# Substitutions in a minibinder against an archaeal metal-dependent transcriptional regulator

The target was a metal-dependent transcriptional regulator from Archaea: MSNVYRYLKEIYRAYEEGIPLVGPTQISKALNVSKSTAHHMLKNMASMGYGIYMERKGFMLNEKGMEMARKIMRKHRIIESFLVSTFSMSACQACEEAGRIDGCIGDEIVEMMEKRFNYTTCPCGKEIPK

The starting minibinder had 80 residues: MDEGARQELLGLLSRFIARTKRLLAEAQAAANKDRALIARLKIDLKMAQTFYNIVAYDSDEDGERVYQHQVEIYRRLDRQ

Predicted starting complex, target first:
Amino acid sequence: MSNVYRYLKEIYRAYEEGIPLVGPTQISKALNVSKSTAHHMLKNMASMGYGIYMERKGFMLNEKGMEMARKIMRKHRIIESFLVSTFSMSACQACEEAGRIDGCIGDEIVEMMEKRFNYTTCPCGKEIPK
Amino acid sequence: MDEGARQELLGLLSRFIARTKRLLAEAQAAANKDRALIARLKIDLKMAQTFYNIVAYDSDEDGERVYQHQVEIYRRLDRQ
Repeated sequence: MSNVYRYLKEIYRAYEEGIPLVGPTQISKALNVSKSTAHHMLKNMASMGYGIYMERKGFMLNEKGMEMARKIMRKHRIIESFLVSTFSMSACQACEEAGRIDGCIGDEIVEMMEKRFNYTTCPCGKEIPK
Repeated sequence: MDEGARQELLGLLSRFIARTKRLLAEAQAAANKDRALIARLKIDLKMAQTFYNIVAYDSDEDGERVYQHQVEIYRRLDRQ
């Protein structure tokens, strides 16, 4: 079962680098999955209404997909900041652990973390999406 | 792709790119740099340049997909 949140985060990272179209090769390298798996999932995400898939160009988020990507990336980066600040994890370790829990943690808990600790940027130096 | 639609979107993208380059140059020249603004302008510029190249130089099919997905966004931005 593919994890849509992993793909949305990776596509969002490409967007932050000014790359609006993300193909199977880029996803395959970033997520360590086969190109065939990446291609299938990107086409699935288009049919689910997260964006459009342009053959030989890649996947581009629509507004629904961008909103969802922003939401999960926000959770991810707040959790990363919490893990680094609270347990002195490395940025790399915090990224891995945040990825394990960001899809499962409730919105209210993430908001409490942000409010209590006033996070605005993640350990990676990127902004936490609003 | 209809030539009128192509010229409309290329015009919107050209104006947006020119404006974004000016804003970026101003932000980079500022004594107290707004790094978040600079980062956003670089993203906006790179994305618009990507769409411009697709519409101007790639297949009519690819240009049409970009037009349908992006034209309303750049129409709104042009009015700002």

Nothing was measured in the laboratory: all structures and effects on binding were computed predictions.

## Helix 2 and the target's Tyr15 to Pro20 stretch

In the first step, Ile43Gly made predicted binding stronger. Ile43, on the binder's second helix, had rested against the target's Glu16, whereas glycine only grazed Glu16, Glu17 and Gly18. Binder Lys46 lost a hydrogen bond to the target's Glu17 backbone, but Asp62 gained a salt bridge to target Lys57, and Gln70 met target Met60. Removing the side chain may have let the binder settle more comfortably. This variant became the parent sequence.

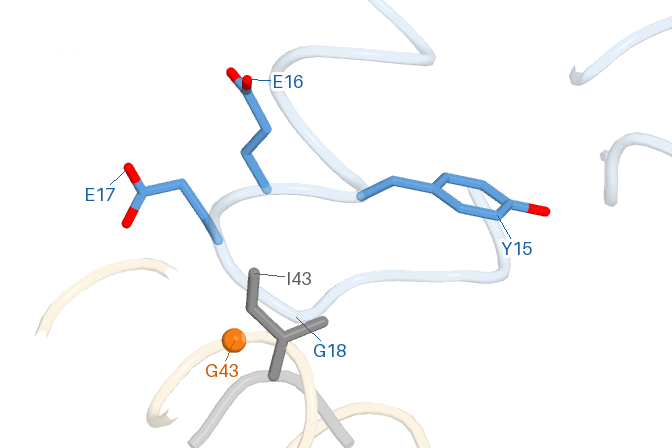
Ile43Gly, with the old side chain in gray, the new residue in orange and the target's Tyr15, Glu16, Glu17 and Gly18 in blue. The close-ups each come from a single predicted structure, whose polar contacts are dashed; some don't hold up in repeat predictions, and the text doesn't count them.

Phe51Ile, applied to this parent, yielded a looser modelled binder and was dropped. The aromatic ring on helix 2 had spanned the target's Pro20 and Met60, but isoleucine reached only Met60. The binder shifted, gaining hydrogen bonds from Asp44 to target Tyr15 while its Met47 left target Gly18. Hydrophobic character alone was apparently insufficient without the ring's reach.

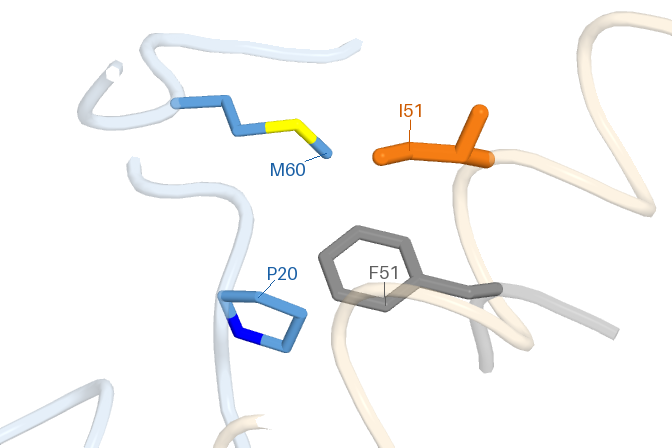
Phe51Ile beside the target's Pro20 and Met60.

## Helix 3 opposite the target's Ile52, Met54 and Glu63

Arg65Met was a probable wash for predicted binding, so the parent sequence stayed. On helix 3, methionine lay against the target's strand residues Ile52 and Met54, as arginine had. This suggested that the contact relied on the hydrocarbon portion of arginine and had little need of its charge.

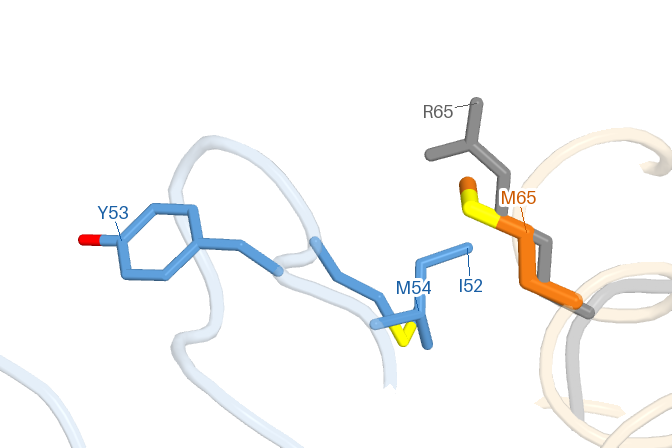
Arg65Met with the target's Ile52, Tyr53 and Met54.

Together, Ile54Met and Arg65Glu made predicted binding far weaker, and neither was kept. In the parent, binder Ile54 had only brushed the target's Leu21 and Lys57, while Arg65 covered target Ile52 and Met54. The variant could not be placed reliably, leaving no new contacts to examine. A carboxylate might have suited that nonpolar patch poorly, but either substitution could have been responsible.

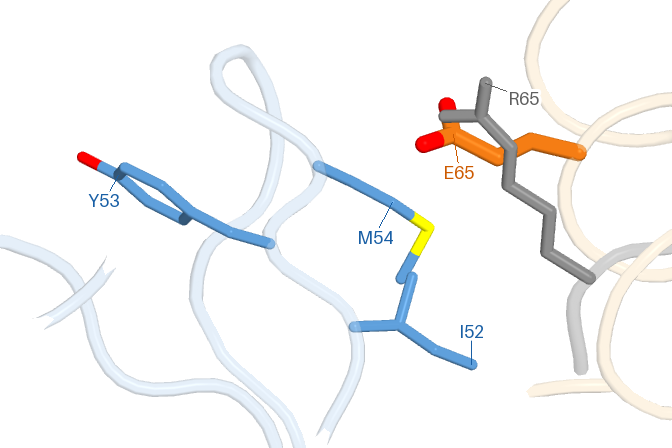
Arg65Glu near the target's Ile52, Tyr53 and Met54.

Arg76Gly yielded a binder predicted to be about equivalent to the parent sequence and was not adopted. Arg76, late in helix 3, had formed a salt bridge with the target's Glu63, and glycine made no lasting contact. The ion pair seemed to contribute little, as is common where water competes for the charges.

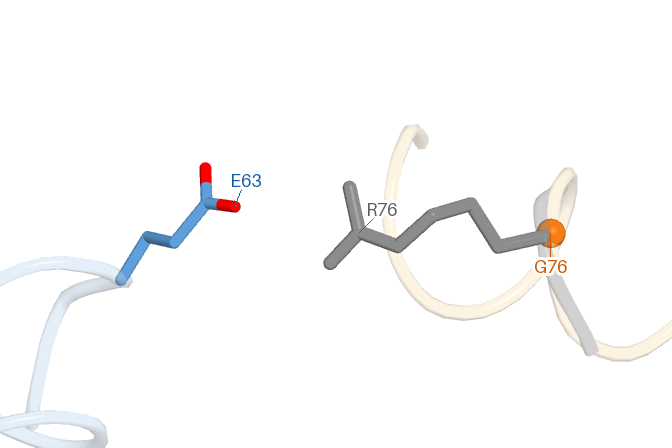
Arg76Gly opposite the target's Glu63.

## The target-facing sides of both helices

Met47Glu was a probable large impairment of modelled binding and was discarded. Met47, on helix 2, had nestled against the target's Tyr15, Gly18 and Pro20; with glutamate, no dependable arrangement of the complex emerged. The likely cost was replacing a flexible, nonpolar side chain with a charge that these target residues could not balance.

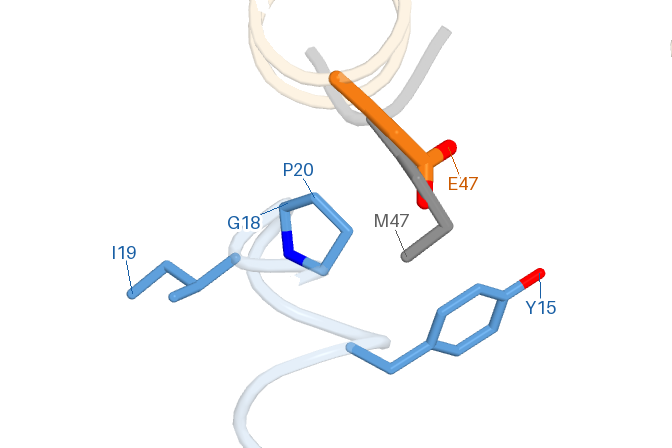
Met47Glu among the target's Tyr15, Gly18, Ile19 and Pro20.

Leu37Pro with Arg65Lys made predicted binding essentially no different, and the parent was retained. Proline, like leucine, only skimmed the target's Glu127, and lysine preserved the contacts with target Ile52 and Met54. New contacts elsewhere, including a hydrogen bond from binder Gln70 to the target's Leu61 backbone, brought no net benefit. Proline may have been tolerated because it sat near the start of helix 2, where it would disturb backbone hydrogen bonding least.

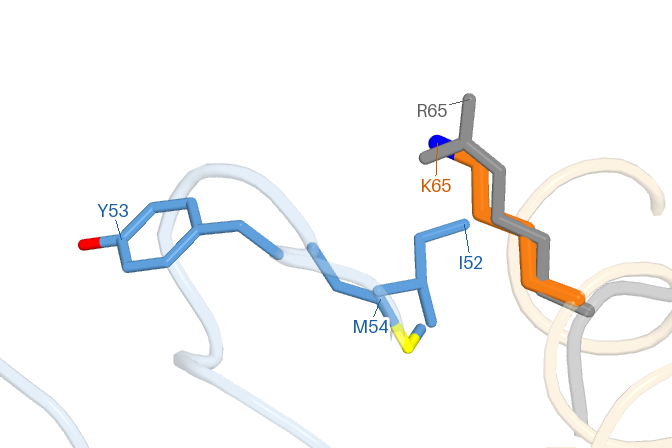
Arg65Lys alongside the target's Ile52, Tyr53 and Met54.

Arg65Leu yielded a binder computed to match the parent sequence and was not carried forward. Leucine took over arginine's contacts with the target's Ile52 and Met54. Arginine, methionine, lysine and leucine had now all served similarly, consistent with a site that needed only some aliphatic surface.

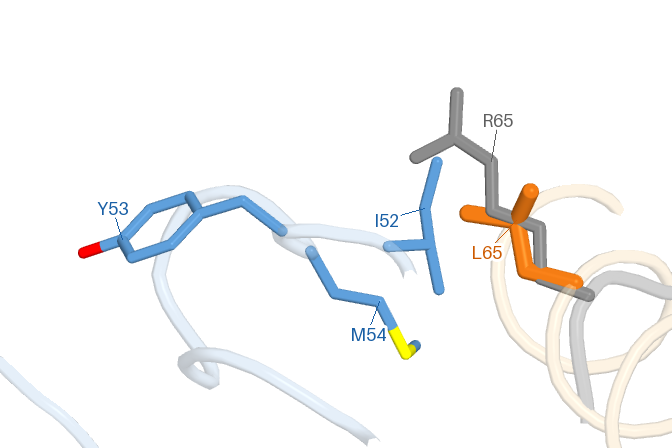
Arg65Leu facing the target's Ile52, Tyr53 and Met54.

Gly43His was, by prediction, a probable severe impairment, so glycine stayed. Glycine had sat lightly against the target's Glu16, Glu17 and Gly18, while the histidine variant had no trustworthy placement. Since both isoleucine and histidine fared worse than glycine, helix 2 probably passed too close to the target here to accommodate a bulky side chain.

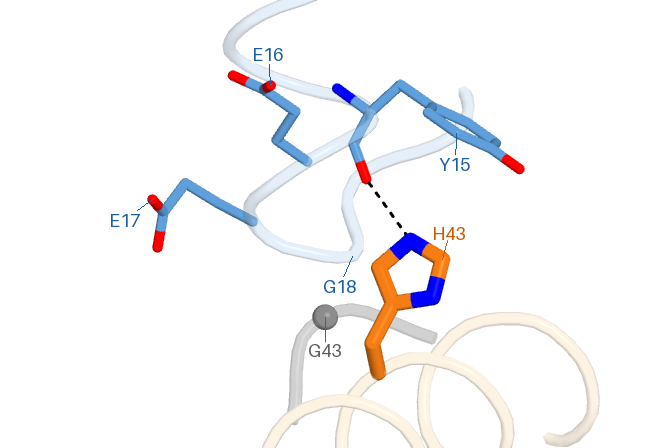
Gly43His next to the target's Tyr15, Glu16, Glu17 and Gly18.

Thr50Ser made no appreciable difference to predicted binding, and threonine remained. Either residue on helix 2 leaned on the target's Pro20, so threonine's extra methyl group appeared dispensable. Binder Arg40 picked up a contact with target Glu127, as it had in several other neutral steps.

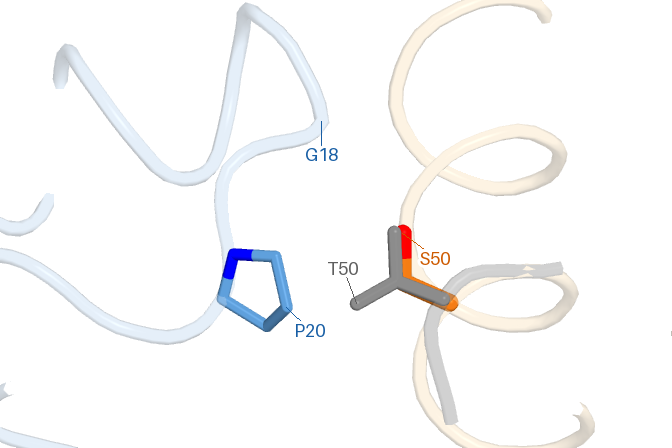
Thr50Ser by the target's Gly18 and Pro20.

## Around the target's Lys126 loop and Met60 strand

Ala39Phe and Glu72Ala, applied together, yielded a tighter predicted binder, which became the parent sequence. Ala39 on helix 2 had scarcely reached the target's Glu16, but phenylalanine lay across Glu16, Glu17 and Lys126, whose methylene groups could support a ring. On helix 3, Glu72 had made no consistent contact, and alanine just brushed target Glu63. Binder Ala36 and Arg40 also gained contacts with target Lys126 and Glu127, respectively. The added packing may have helped, as may removing a negative charge near Glu63; this step did not separate them.

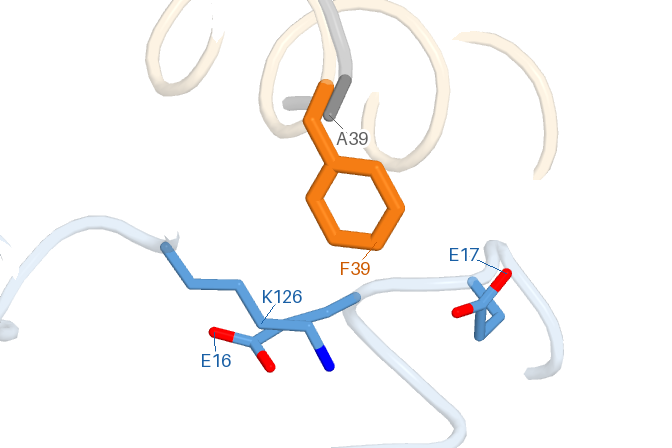
Ala39Phe with the target's Glu16, Glu17 and Lys126.

Gln70Leu made modelled binding much weaker and was rejected. In the parent, this helix 3 glutamine touched the target's Met60 and hydrogen-bonded to the backbone of Leu61. The leucine variant's position on the target was uncertain. Although similar in size, leucine had no amide to offer, which pointed to the hydrogen bond as the important feature.

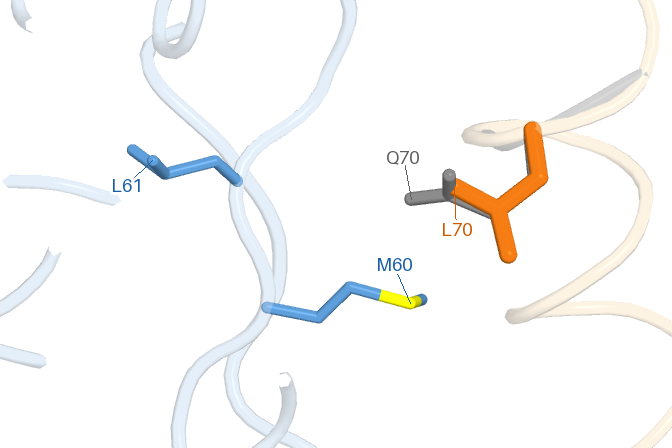
Gln70Leu, laid onto the parent's pose, with the target's Met60 and Leu61.

Ala36Asp with His69Lys was a probable impairment in the prediction, and the pair was dropped. Ala36 had contacted the target's Lys126 and Glu127, and His69 the target's Ile52, Met60 and Asn62. The variant sat differently, with Asp36 forming a salt bridge to target Arg70 and touching Lys130, while binder Lys69 found no stable partner. Either new charge could have displaced the binder, and the fresh salt bridge evidently did not compensate.

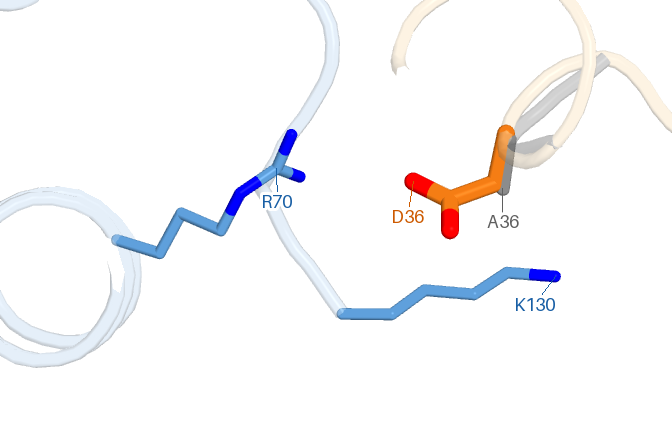
Ala36Asp, with the old binder laid onto the new pose, near the target's Arg70 and Lys130.

Phe39Arg yielded a looser computed binder, so phenylalanine stayed. Arginine kept the contact with the target's Lys126 and hydrogen-bonded to the Gly125 backbone, but gave up the ring's packing against Glu16 and Glu17 without forming a salt bridge to either. Binder Asp34 also came near the like-charged target Glu127. Despite its acidic residues, this patch seemed to prefer phenylalanine's flat surface to a positive charge.

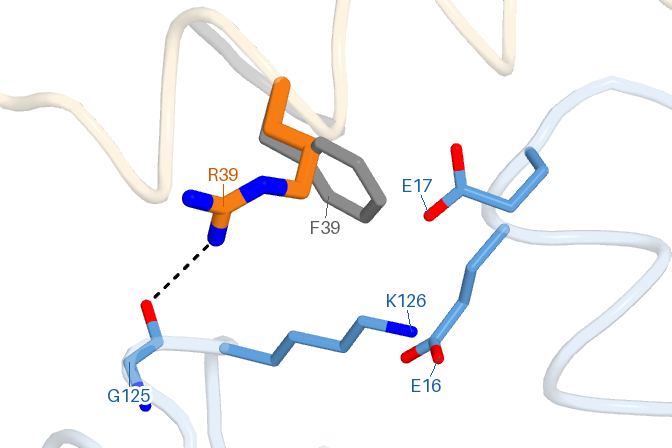
Phe39Arg among the target's Glu16, Glu17, Gly125 and Lys126.

## Between the target's Glu16 region and Asn62

Phe51Glu was a probable major impairment of predicted affinity and was set aside. Glutamate retained contact with the target's Met60 but lost Pro20. The binder moved, pulling Phe39 away from target Glu17 and Lys126 and bringing its Arg40 close to the target's positively charged Arg70. A new salt bridge from binder Arg35 to target Glu127 did not rescue it. Placing a charge against a nonpolar surface plausibly added to the cost of losing the ring.

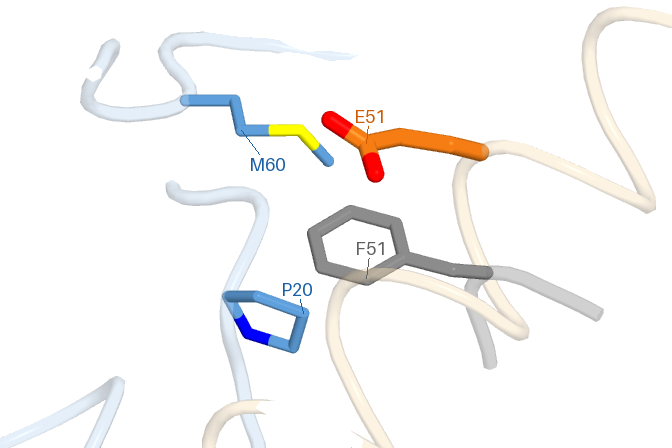
Phe51Glu beside the target's Pro20 and Met60.

His69Ala made predicted binding stronger and entered the parent sequence. Alanine contacted the same target residues as histidine: Ile52, Met60 and Asn62. Along helix 3, Val66, Ala72 and Ile73 gained contacts with the target's Met54, Glu63 and Asn62, respectively, although binder Gln70 lost its packing against Met60. The small side chain probably let the helix lie closer, a reading compatible with the poorer result for the pair containing lysine here.

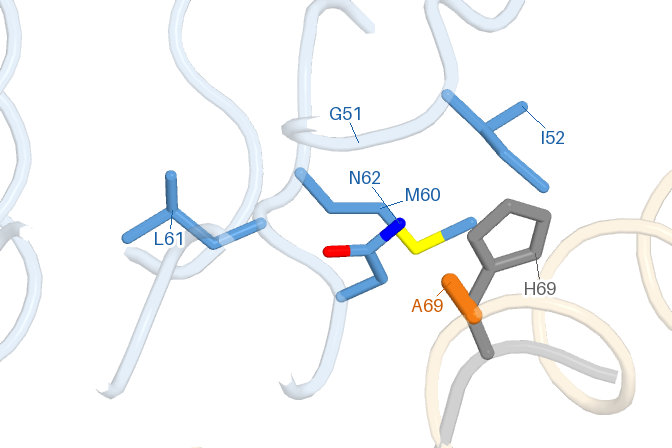
His69Ala with the target's Gly51, Ile52, Met60, Leu61 and Asn62.

Phe39Trp and Arg76Leu, applied to the new parent, yielded a far looser predicted binder and were not kept. Phe39 had covered the target's Glu16, Glu17 and Lys126, and Arg76 had paired with target Glu63, but the variant gave no reliable complex. The earlier tolerance of glycine at position 76 cast suspicion on the larger tryptophan ring. Leucine was never tested alone there, however, so the cause remained open.

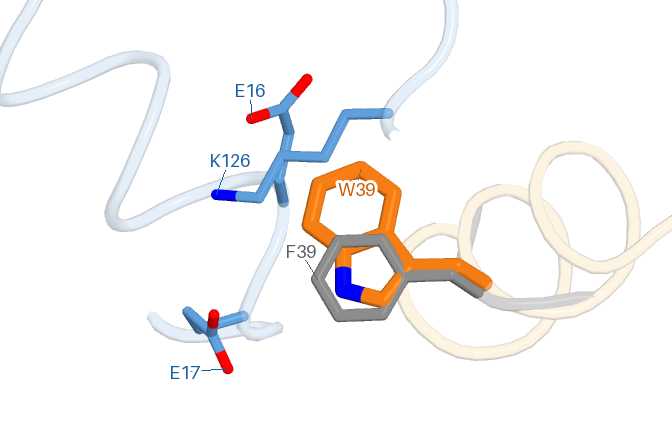
Phe39Trp, laid onto the parent's pose, with the target's Glu16, Glu17 and Lys126.

Phe51Asn was a probable large impairment of computed binding, and the parent stood. In this parent the ring rested on the target's Pro20, whereas asparagine touched Met60 instead. Binder Phe39 lost target Glu16 and Glu17, and gains elsewhere, such as a hydrogen bond from Asp44 to target Tyr15, were not enough. Isoleucine, glutamate and asparagine had each lost Pro20, suggesting that this contact helped hold helix 2 in place.

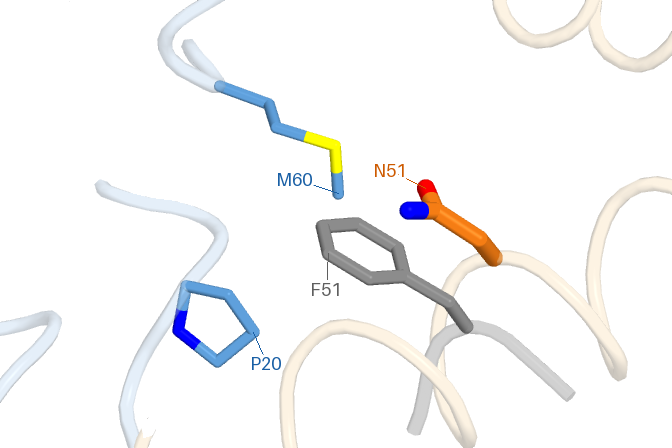
Phe51Asn near the target's Pro20 and Met60.

Thr50Ile left predicted binding about the same and was not adopted. Isoleucine sat against the target's Pro20, just as threonine and serine had. Neither the hydroxyl group nor extra nonpolar bulk seemed to matter much at this position.

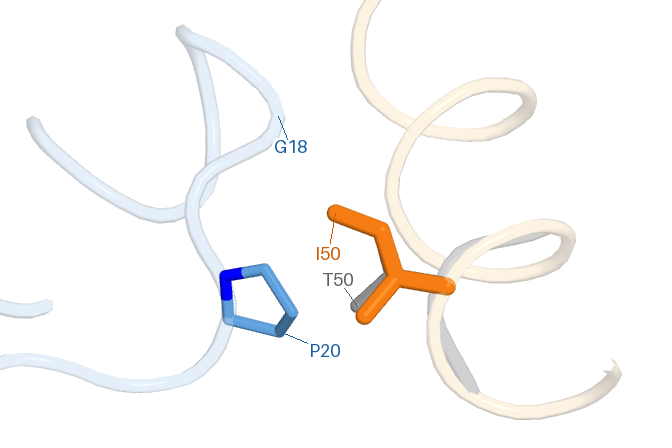
Thr50Ile by the target's Gly18 and Pro20.

## The interface as a whole

The best design carried Ala39Phe, Ile43Gly, His69Ala and Glu72Ala. Its interface was modelled with confidence, and it was predicted to bind far better than the starting minibinder.

Its sequence was: MDEGARQELLGLLSRFIARTKRLLAEAQAAANKDRALIFRLKGDLKMAQTFYNIVAYDSDEDGERVYQAQVAIYRRLDRQ

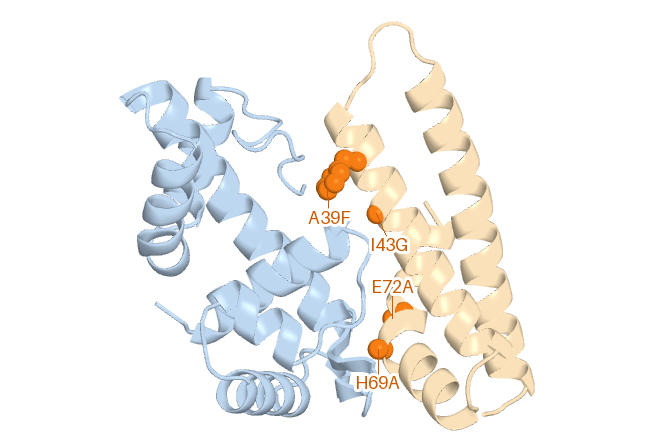
The final complex, with the target in pale blue, the binder in pale orange and the side chains that differ from the start as orange spheres.

On binder helix 2, the predictions favored nonpolar packing: Phe39 against the target's Glu16, Glu17 and Lys126, Met47 against Tyr15, Gly18 and Pro20, and Phe51 against Pro20. On helix 3, they favored Gln70, whose amide could bond to the target's Leu61 backbone. They also favored small residues where the helices seemed to approach the target closely, namely glycine at binder position 43 and alanine at 69. Ala72 was part of the best design but was never tested alone, and the salt bridges from binder Asp58 and Asp62 to target Lys57 were never probed.

Other binder positions were permissive. Position 50 accepted serine or isoleucine, position 65 accepted several side chains with aliphatic surface, and position 76 could give up its salt bridge.

The predictions disfavored bulk at binder position 43, glutamate at 47, smaller or polar replacements for the ring at 51, arginine at 39 and leucine at 70. Ile54Met, Arg65Glu, Ala36Asp, His69Lys, Phe39Trp and Arg76Leu fared poorly in pairs, so each warranted caution without being individually ruled out. Overall, close fit to this target appeared to count for more than additional salt bridges.